The target is an archaeal Nmd3 N-terminal domain-containing protein.

Target sequence: MSKSTHFNNPKYFEAIIQLRPYNQEVFEFIEKQIQNKNNQEYFISKIEELKTGIDIYFSSQRYARTLGQLLKRKFPKGELLITKKMHTRDRMTDRELSRATVLFRLKKKRDDVKEE

Starting nanobody, numbered sequentially along the chain: QVQLVESGGGVVQPGRSLRLSCAASGFDARIINKGWYRQAPGKQRELVASILGEGLNINYADSVKGRFTISRDNSKNTMYLQMNSLKPEDTAVYYCATKVLDRSRFYEYWGQGTQVTVSS

Folding the sequences together gives this model.
């Protein structure tokens, strides 16, 4: 069993999943994946609503990247961009922390544009 | 305790309008979204319309776009569904639902449902 002090901090996050724009079907897919996983280490610490979409602050960077791949598979016309940024050291565990941004973007009525 | 109470259902002729209301009480958690769902006999429950907690994002099912409008009155803690140009295929039990995030867990709360019947 992994010993993790981050589990007890409901504001803890390692990733931000960005949905652009908001789409109810996409959000419900994410919610279902998290609930079906049923793992106390996988939780949403915060949701921020913007006019351009929604930011989901998520506890696990590894699973957030997995969710991005699942989103791309479920919604193949979407665009997935994952970026990783080193962040501050966790003072409680003295470990280096990193954050990931998992951007999933849907384009309206432009999905048939051919690449050069 | 969270309670959702729907009202405004009934029997109407095709082409007419109805307005459903959903009164909410007992909420003390962060609301992720509010929505209207419907279930016709022998069919799965489907989303009709939803509005996110801050009200910046609204989604409609394709089958109701242009005919149905979701709205809310924050002073009364009430959500509405205006249903215009009703068709027989809109016949269903309509439910309001609220999804919350409380201490990192999803909770769903549902009303009892209100029947809408569109027939000659």

All structures and effects on binding described here are a model's predictions, presumably reasonable but not measured.

## Trial 1: L56D

L56D, in CDR2, weakens the modelled interaction. The binder's L56 lies against target E49, L50 and K51, and its backbone hydrogen-bonds to E49. The aspartate variant cannot be placed reliably, so its contacts are unknown. A negative charge beside target E49 and the loss of nonpolar surface are both plausible causes.

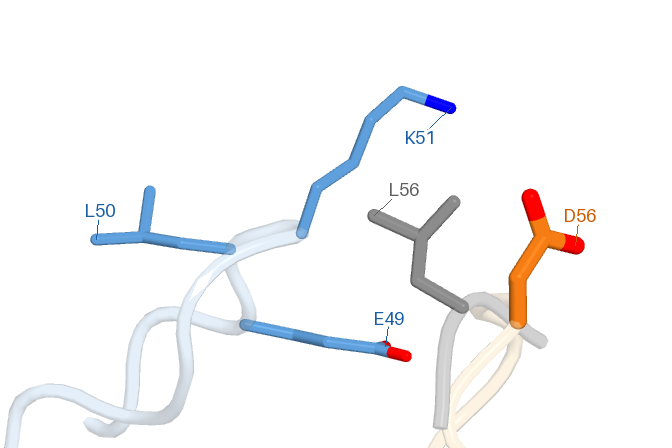
L56D beside target E49, L50 and K51, with the old side chain gray, the new one orange and target residues blue. In every panel, a dashed line is a polar contact in that particular model; the description keeps to bonds found in a majority of the models.

## Trial 2: N59Y

With N59Y in CDR2, the modelled interaction stays about the same. Asparagine touches target Y22 and Q24 and hydrogen-bonds to the Q24 backbone. Tyrosine also reaches N23 and E25, and bonds to E25 instead. The wider contact may merely compensate for the original bond, and N59 stays.

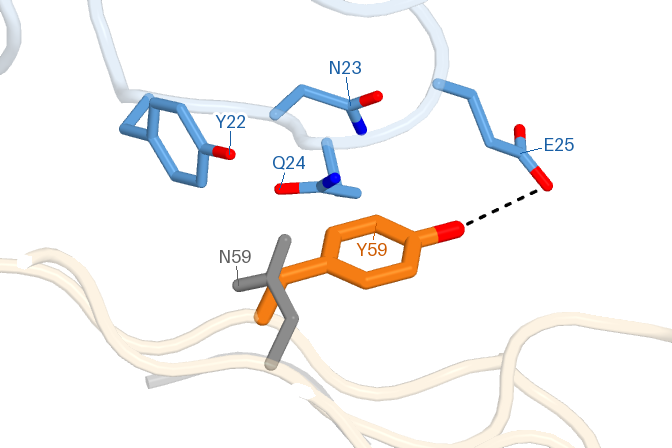
N59Y with target Y22, N23, Q24 and E25.

## Trial 3: N59D

N59D also makes little difference to the modelled interaction. Aspartate has nearly the shape of asparagine and preserves the contacts with target Y22 and Q24, including the bond to the Q24 backbone. The charge appears to be tolerated without benefit, so the starting sequence remains the best design so far.

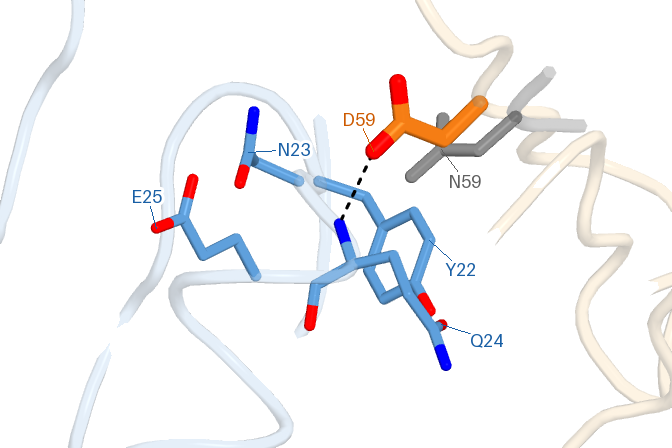
N59D near target Y22 and Q24.

## Trial 4: L52F

The modelled interaction gets much stronger with L52F, in CDR2. Leucine meets only target Y22 and E49, whereas phenylalanine also reaches F27, I47 and I54, a hydrophobic patch formed by helix and strand residues. The larger ring plausibly fills this patch better.

Elsewhere, binder R103 gains contact with target F43 and a backbone hydrogen bond with I44, while some contacts with target I47 and E49 disappear. The benefit may therefore not be purely local. L52F is carried forward.

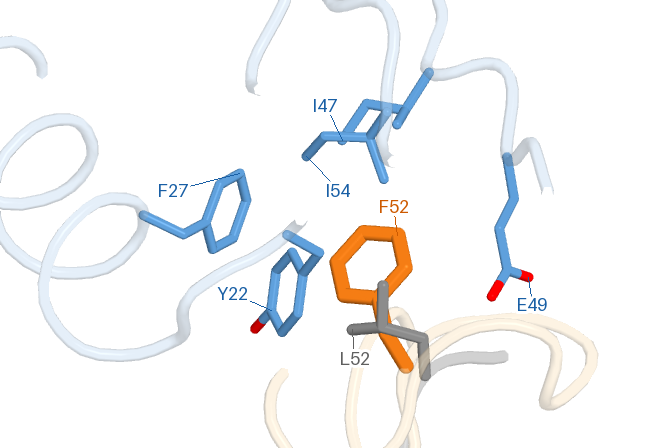
L52F among target Y22, F27, I47, E49 and I54.

## Trial 5: S104G + E108T

Together, the CDR3 edits S104G + E108T strengthen the modelled interaction. Binder S104 rests against target F43, while G104 forms a backbone-to-backbone hydrogen bond with target I44, perhaps because glycine can adopt conformations that other residues find difficult. Binder E108 sits near the like charge of target E31, and neutral threonine, which hardly reaches E31, should relieve that repulsion. Either edit could account for the gain, and both are kept.

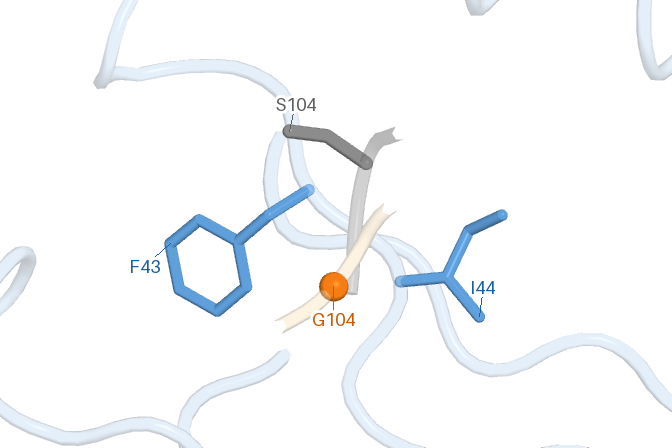
S104G beside target F43 and I44, with the old binder laid onto the new pose.

## Trial 6: F52R + R105H

F52R + R105H leaves the modelled interaction far weaker than in the best design so far. Of the target residues around the binder's phenylalanine, R52 retains only Y22. In CDR3, R105 contacts target Q35 and bonds to its backbone, whereas H105 just grazes target Y42 and F43.

The binder also shifts, bringing its E54 near the like-charged target E49. A charged side chain probably suits the hydrophobic patch poorly, but the effects of the two edits cannot be separated.

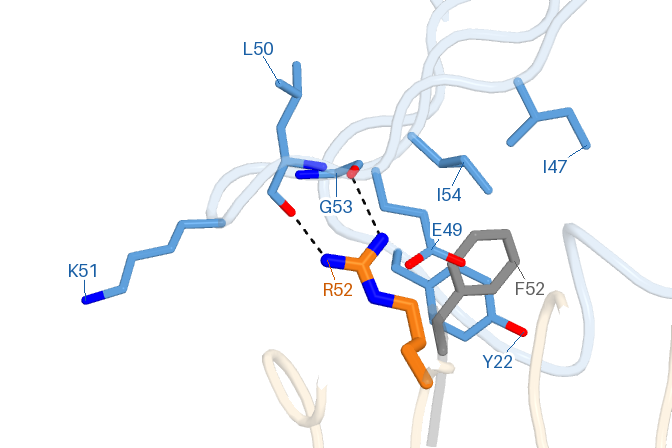
F52R with target residues including Y22, I47, E49 and I54.

## Trial 7: F52L

Restoring leucine with F52L leaves the modelled interaction roughly unchanged. The side chain gives up target F27, I47 and I54, keeping Y22 and E49. Given the large gain in trial 4, the contacts do not explain this result. The CDR3 edits adopted since then may make the ring less important, which would mean that an edit's value depends on the rest of the sequence. F52 stays.

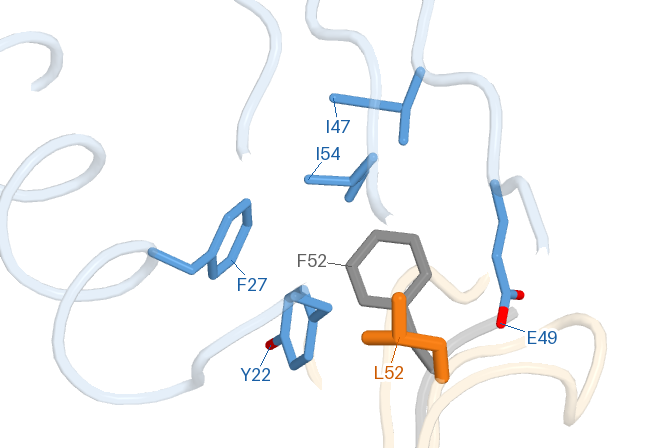
F52L among target Y22, F27, I47, E49 and I54.

## Trial 8: N57F

The CDR2 edit N57F makes the modelled interaction weaker. Asparagine touches target Y22, hydrogen-bonds to E49 through both side chain and backbone, and bonds to the backbone of target L50. Phenylalanine lies against target Y22, G53 and I54 but makes none of these bonds, and binder N59 loses its bond to target Q24. Added nonpolar contact apparently cannot replace this polar network.

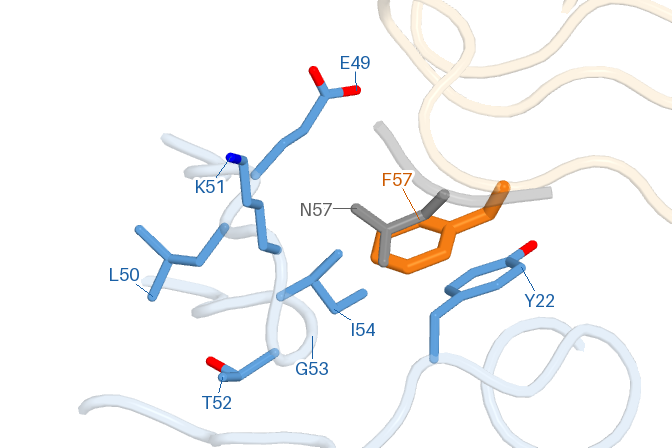
N57F with target residues including Y22, E49, L50, G53 and I54.

## Trial 9: F106I

F106I, in CDR3, yields a stronger modelled interaction. Isoleucine keeps the contacts with target F27, E31 and I44 and the backbone hydrogen bond to Q35, losing only I47. Meanwhile, binder K99 trades its packing against target F27 and E31 for contact and a salt bridge with E28. The smaller hydrophobic side chain may let the loop settle more favorably against the target helix. F106I joins the best design so far.

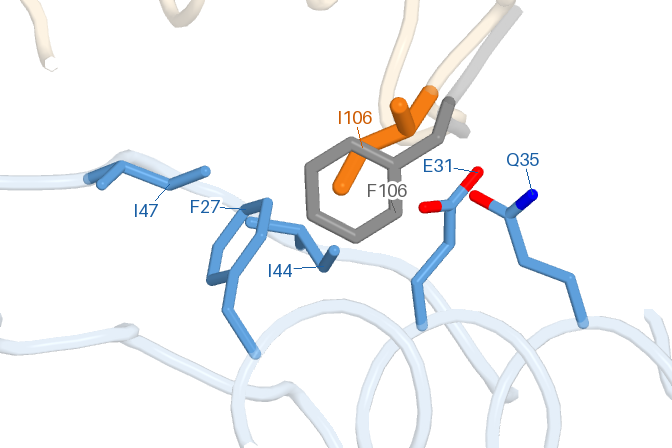
F106I amid target F27, E31, Q35, I44 and I47.

## Trial 10: L101D

The modelled interaction weakens with L101D, also in CDR3. Leucine leans on target I44, while aspartate finds no consistent partner. The likely cost is the loss of a hydrophobic contact, which a short, charged side chain is poorly suited to supply.

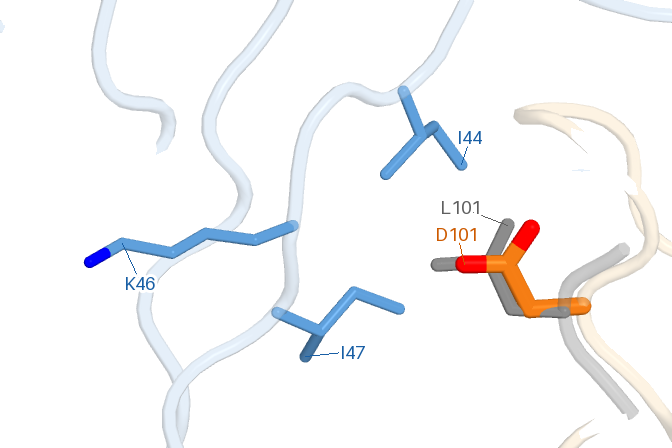
L101D near target I44, K46 and I47.

## Trial 11: L101I + G104I

L101I + G104I sharply weakens the modelled interaction. Although still hydrophobic, binder I101 scarcely reaches target I44. Binder I104 meets target P10 and F43 but lacks glycine's backbone bond with I44. Further along the loop, R105 loses its contact with target Q35, and I106 its backbone bond to that residue. Side chains that branch close to the backbone may distort CDR3, though each edit's share is unknown.

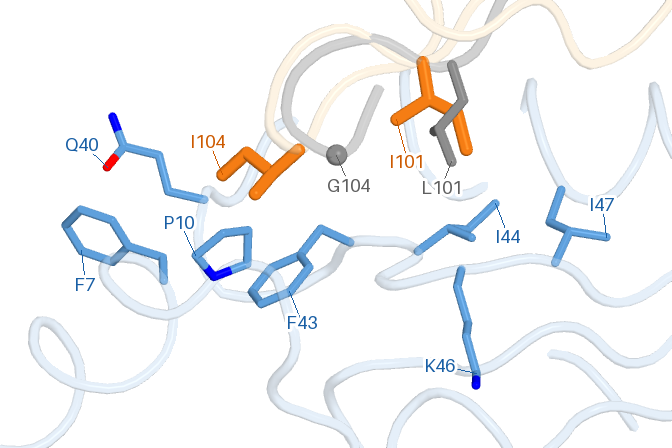
L101I + G104I with target residues including P10, F43 and I44.

## Trial 12: N33R + G53L

Pairing edits in CDR1 and CDR2, N33R + G53L gives a weaker modelled interaction. Binder N33 hydrogen-bonds to target Y22 and Q24, while arginine keeps Y22 and exchanges Q24 for a salt bridge with E28. Binder G53 only brushes target E49, whereas leucine contacts I47, E48 and E49.

Against these gains, binder Y37 loses its bond to target Q24, and binder S50 switches its bond from Y22 to Q24. The added bulk may disturb a polar arrangement worth more than the new contacts.

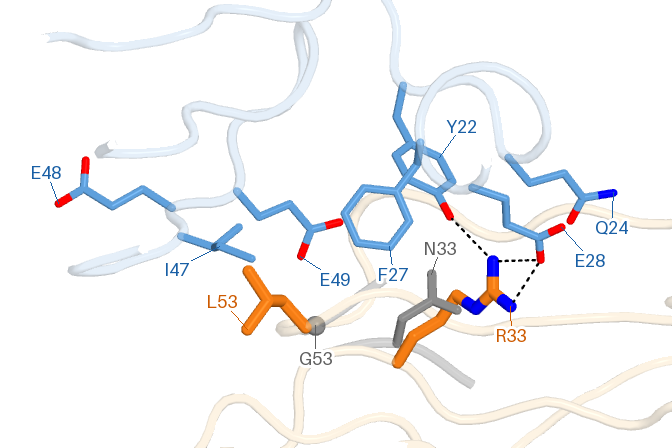
N33R + G53L with target residues including Y22, Q24, E28, I47 and E49.

## Trial 13: L56Y

The modelled interaction holds about steady with L56Y. Tyrosine keeps the backbone bond to target E49 and the contacts with E49 and K51, though not L50. Set beside trial 1, this suggests that the position accepts large uncharged side chains more readily than aspartate. L56 is retained.

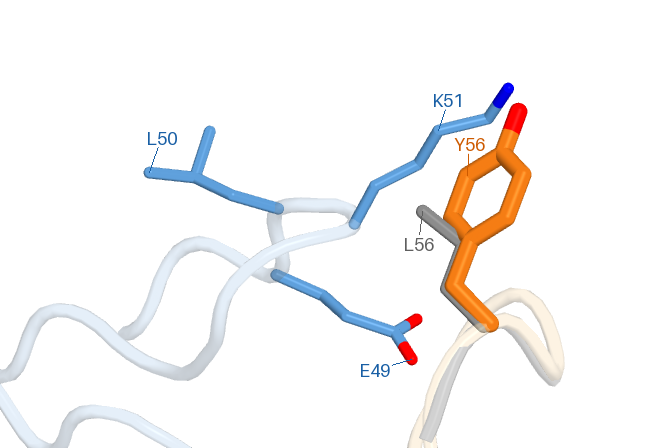
L56Y beside target E49, L50 and K51.

## Trial 14: E54Y + I106H

A much weaker modelled interaction follows from E54Y + I106H. In CDR2, position 54 bonds to target E49 through its backbone with either side chain. Histidine at 106 leaves target F27 and I44 and lies along E31, I34 and Q35, hydrogen-bonding to Q35. Binder G104 also loses its backbone bond with target I44. The contacts point to the polar histidine as the likelier cause, but neither edit is tested alone.

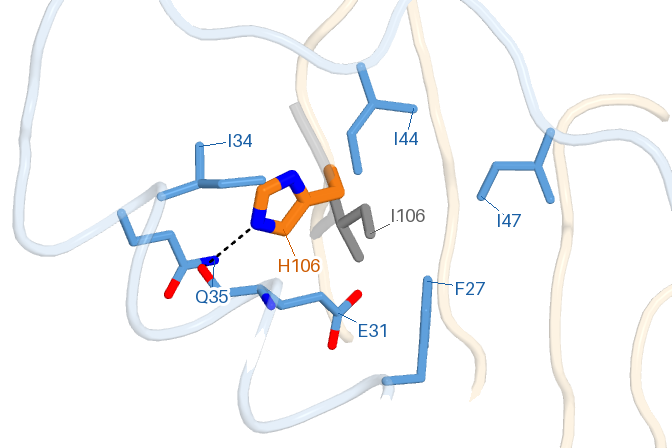
I106H with target F27, E31, I34, Q35, I44 and I47.

## Trial 15: L56D + N57I

With L56D + N57I, the modelled interaction gets weaker. Binder D56 loses target L50 and K51 and keeps only a faint contact with E49. Binder I57 touches target Y22 and E49, but the hydrogen bonds from both positions to the target strand are gone. This agrees with trials 1 and 8, where aspartate at 56 and a nonpolar residue at 57 are each unfavorable.

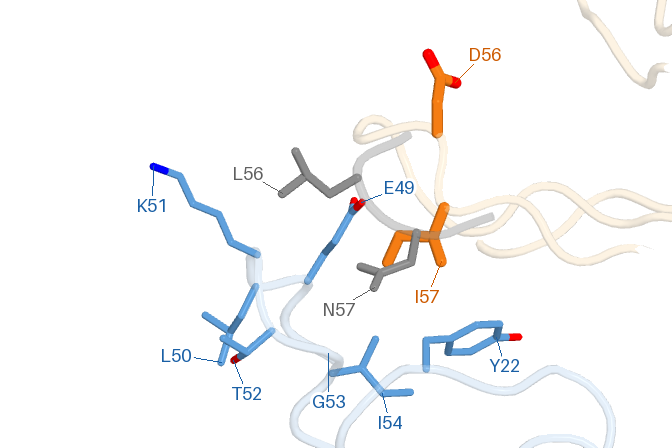
L56D + N57I with target residues including Y22, E49, L50 and K51.

## Trial 16: N59W

N59W has no clear effect on the modelled interaction. Like tyrosine, tryptophan spreads across target Y22 through E25 and gives up the bond to the Q24 backbone. Binder framework residue L47 gains contacts with target E25 and E28, while binder N33, Y37 and K99 lose polar links. These changes may cancel, and the edit is not kept.

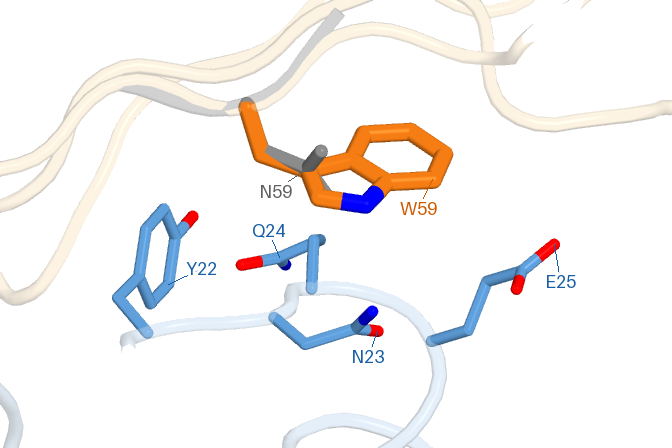
N59W with target Y22, N23, Q24 and E25.

## Trial 17: G104T

G104T weakens the modelled interaction. Threonine, like isoleucine in trial 11, touches target P10 and F43 but forfeits the backbone bond with I44. The original serine lacks that bond too, suggesting that a side chain here hinders the close approach of the two backbones.

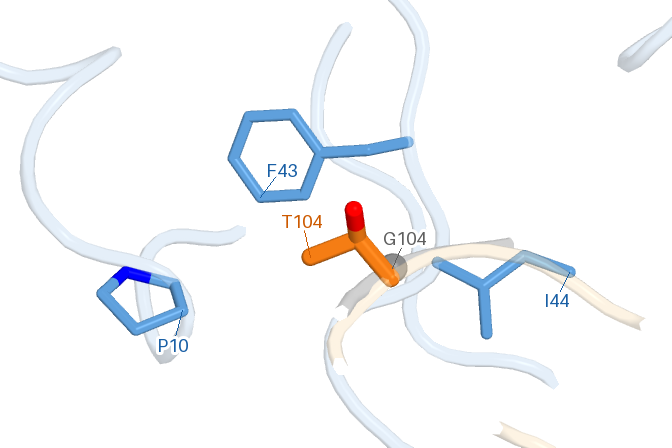
G104T beside target P10, F43 and I44.

## What the predictions favor

The best design overall carries L52F + S104G + F106I + E108T. Its modelled interaction is much stronger than that of the starting nanobody, and its interface is predicted with confidence.

Final sequence: QVQLVESGGGVVQPGRSLRLSCAASGFDARIINKGWYRQAPGKQRELVASIFGEGLNINYADSVKGRFTISRDNSKNTMYLQMNSLKPEDTAVYYCATKVLDRGRIYTYWGQGTQVTVSS

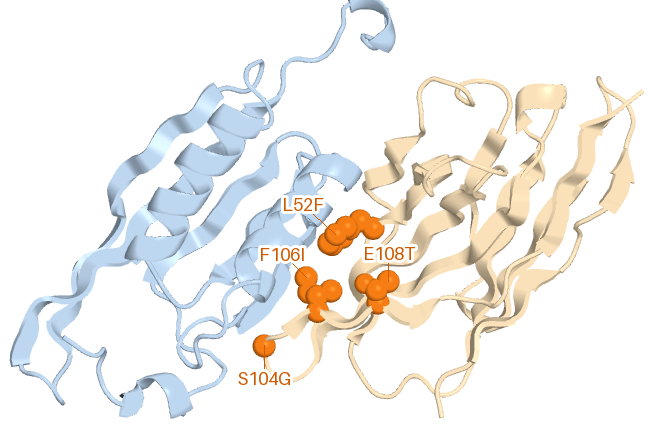
The final complex, with the target pale blue, the binder pale orange and side chains that differ from the start as orange spheres.

In CDR2, the predictions favor a hydrophobic residue at 52, facing target Y22 and the patch of F27, I47 and I54. Phenylalanine covers it most fully, though leucine does about as well once G104 and T108 are present. Along the target strand at E49 and L50, they favor a large uncharged residue at binder position 56 and the hydrogen bonds of asparagine at 57. Position 59 tolerates varied side chains without gain, while binder N33, Y37 and S50 form a polar network around target Y22 and Q24 that seems worth preserving.

In CDR3, the preferred arrangement surrounds target I44 with leucine at 101, glycine at 104 and isoleucine at 106. The acidic target residues E28 and E31 appear suited by a positive K99 and a neutral residue at 108 in the binder.

The predictions argue against aspartate at 56 or 101, nonpolar replacements at 57 and branched side chains at 104. Charged or polar residues at 52 and 106, and added bulk at 33 and 53, also look unfavorable, although that evidence comes only from paired edits.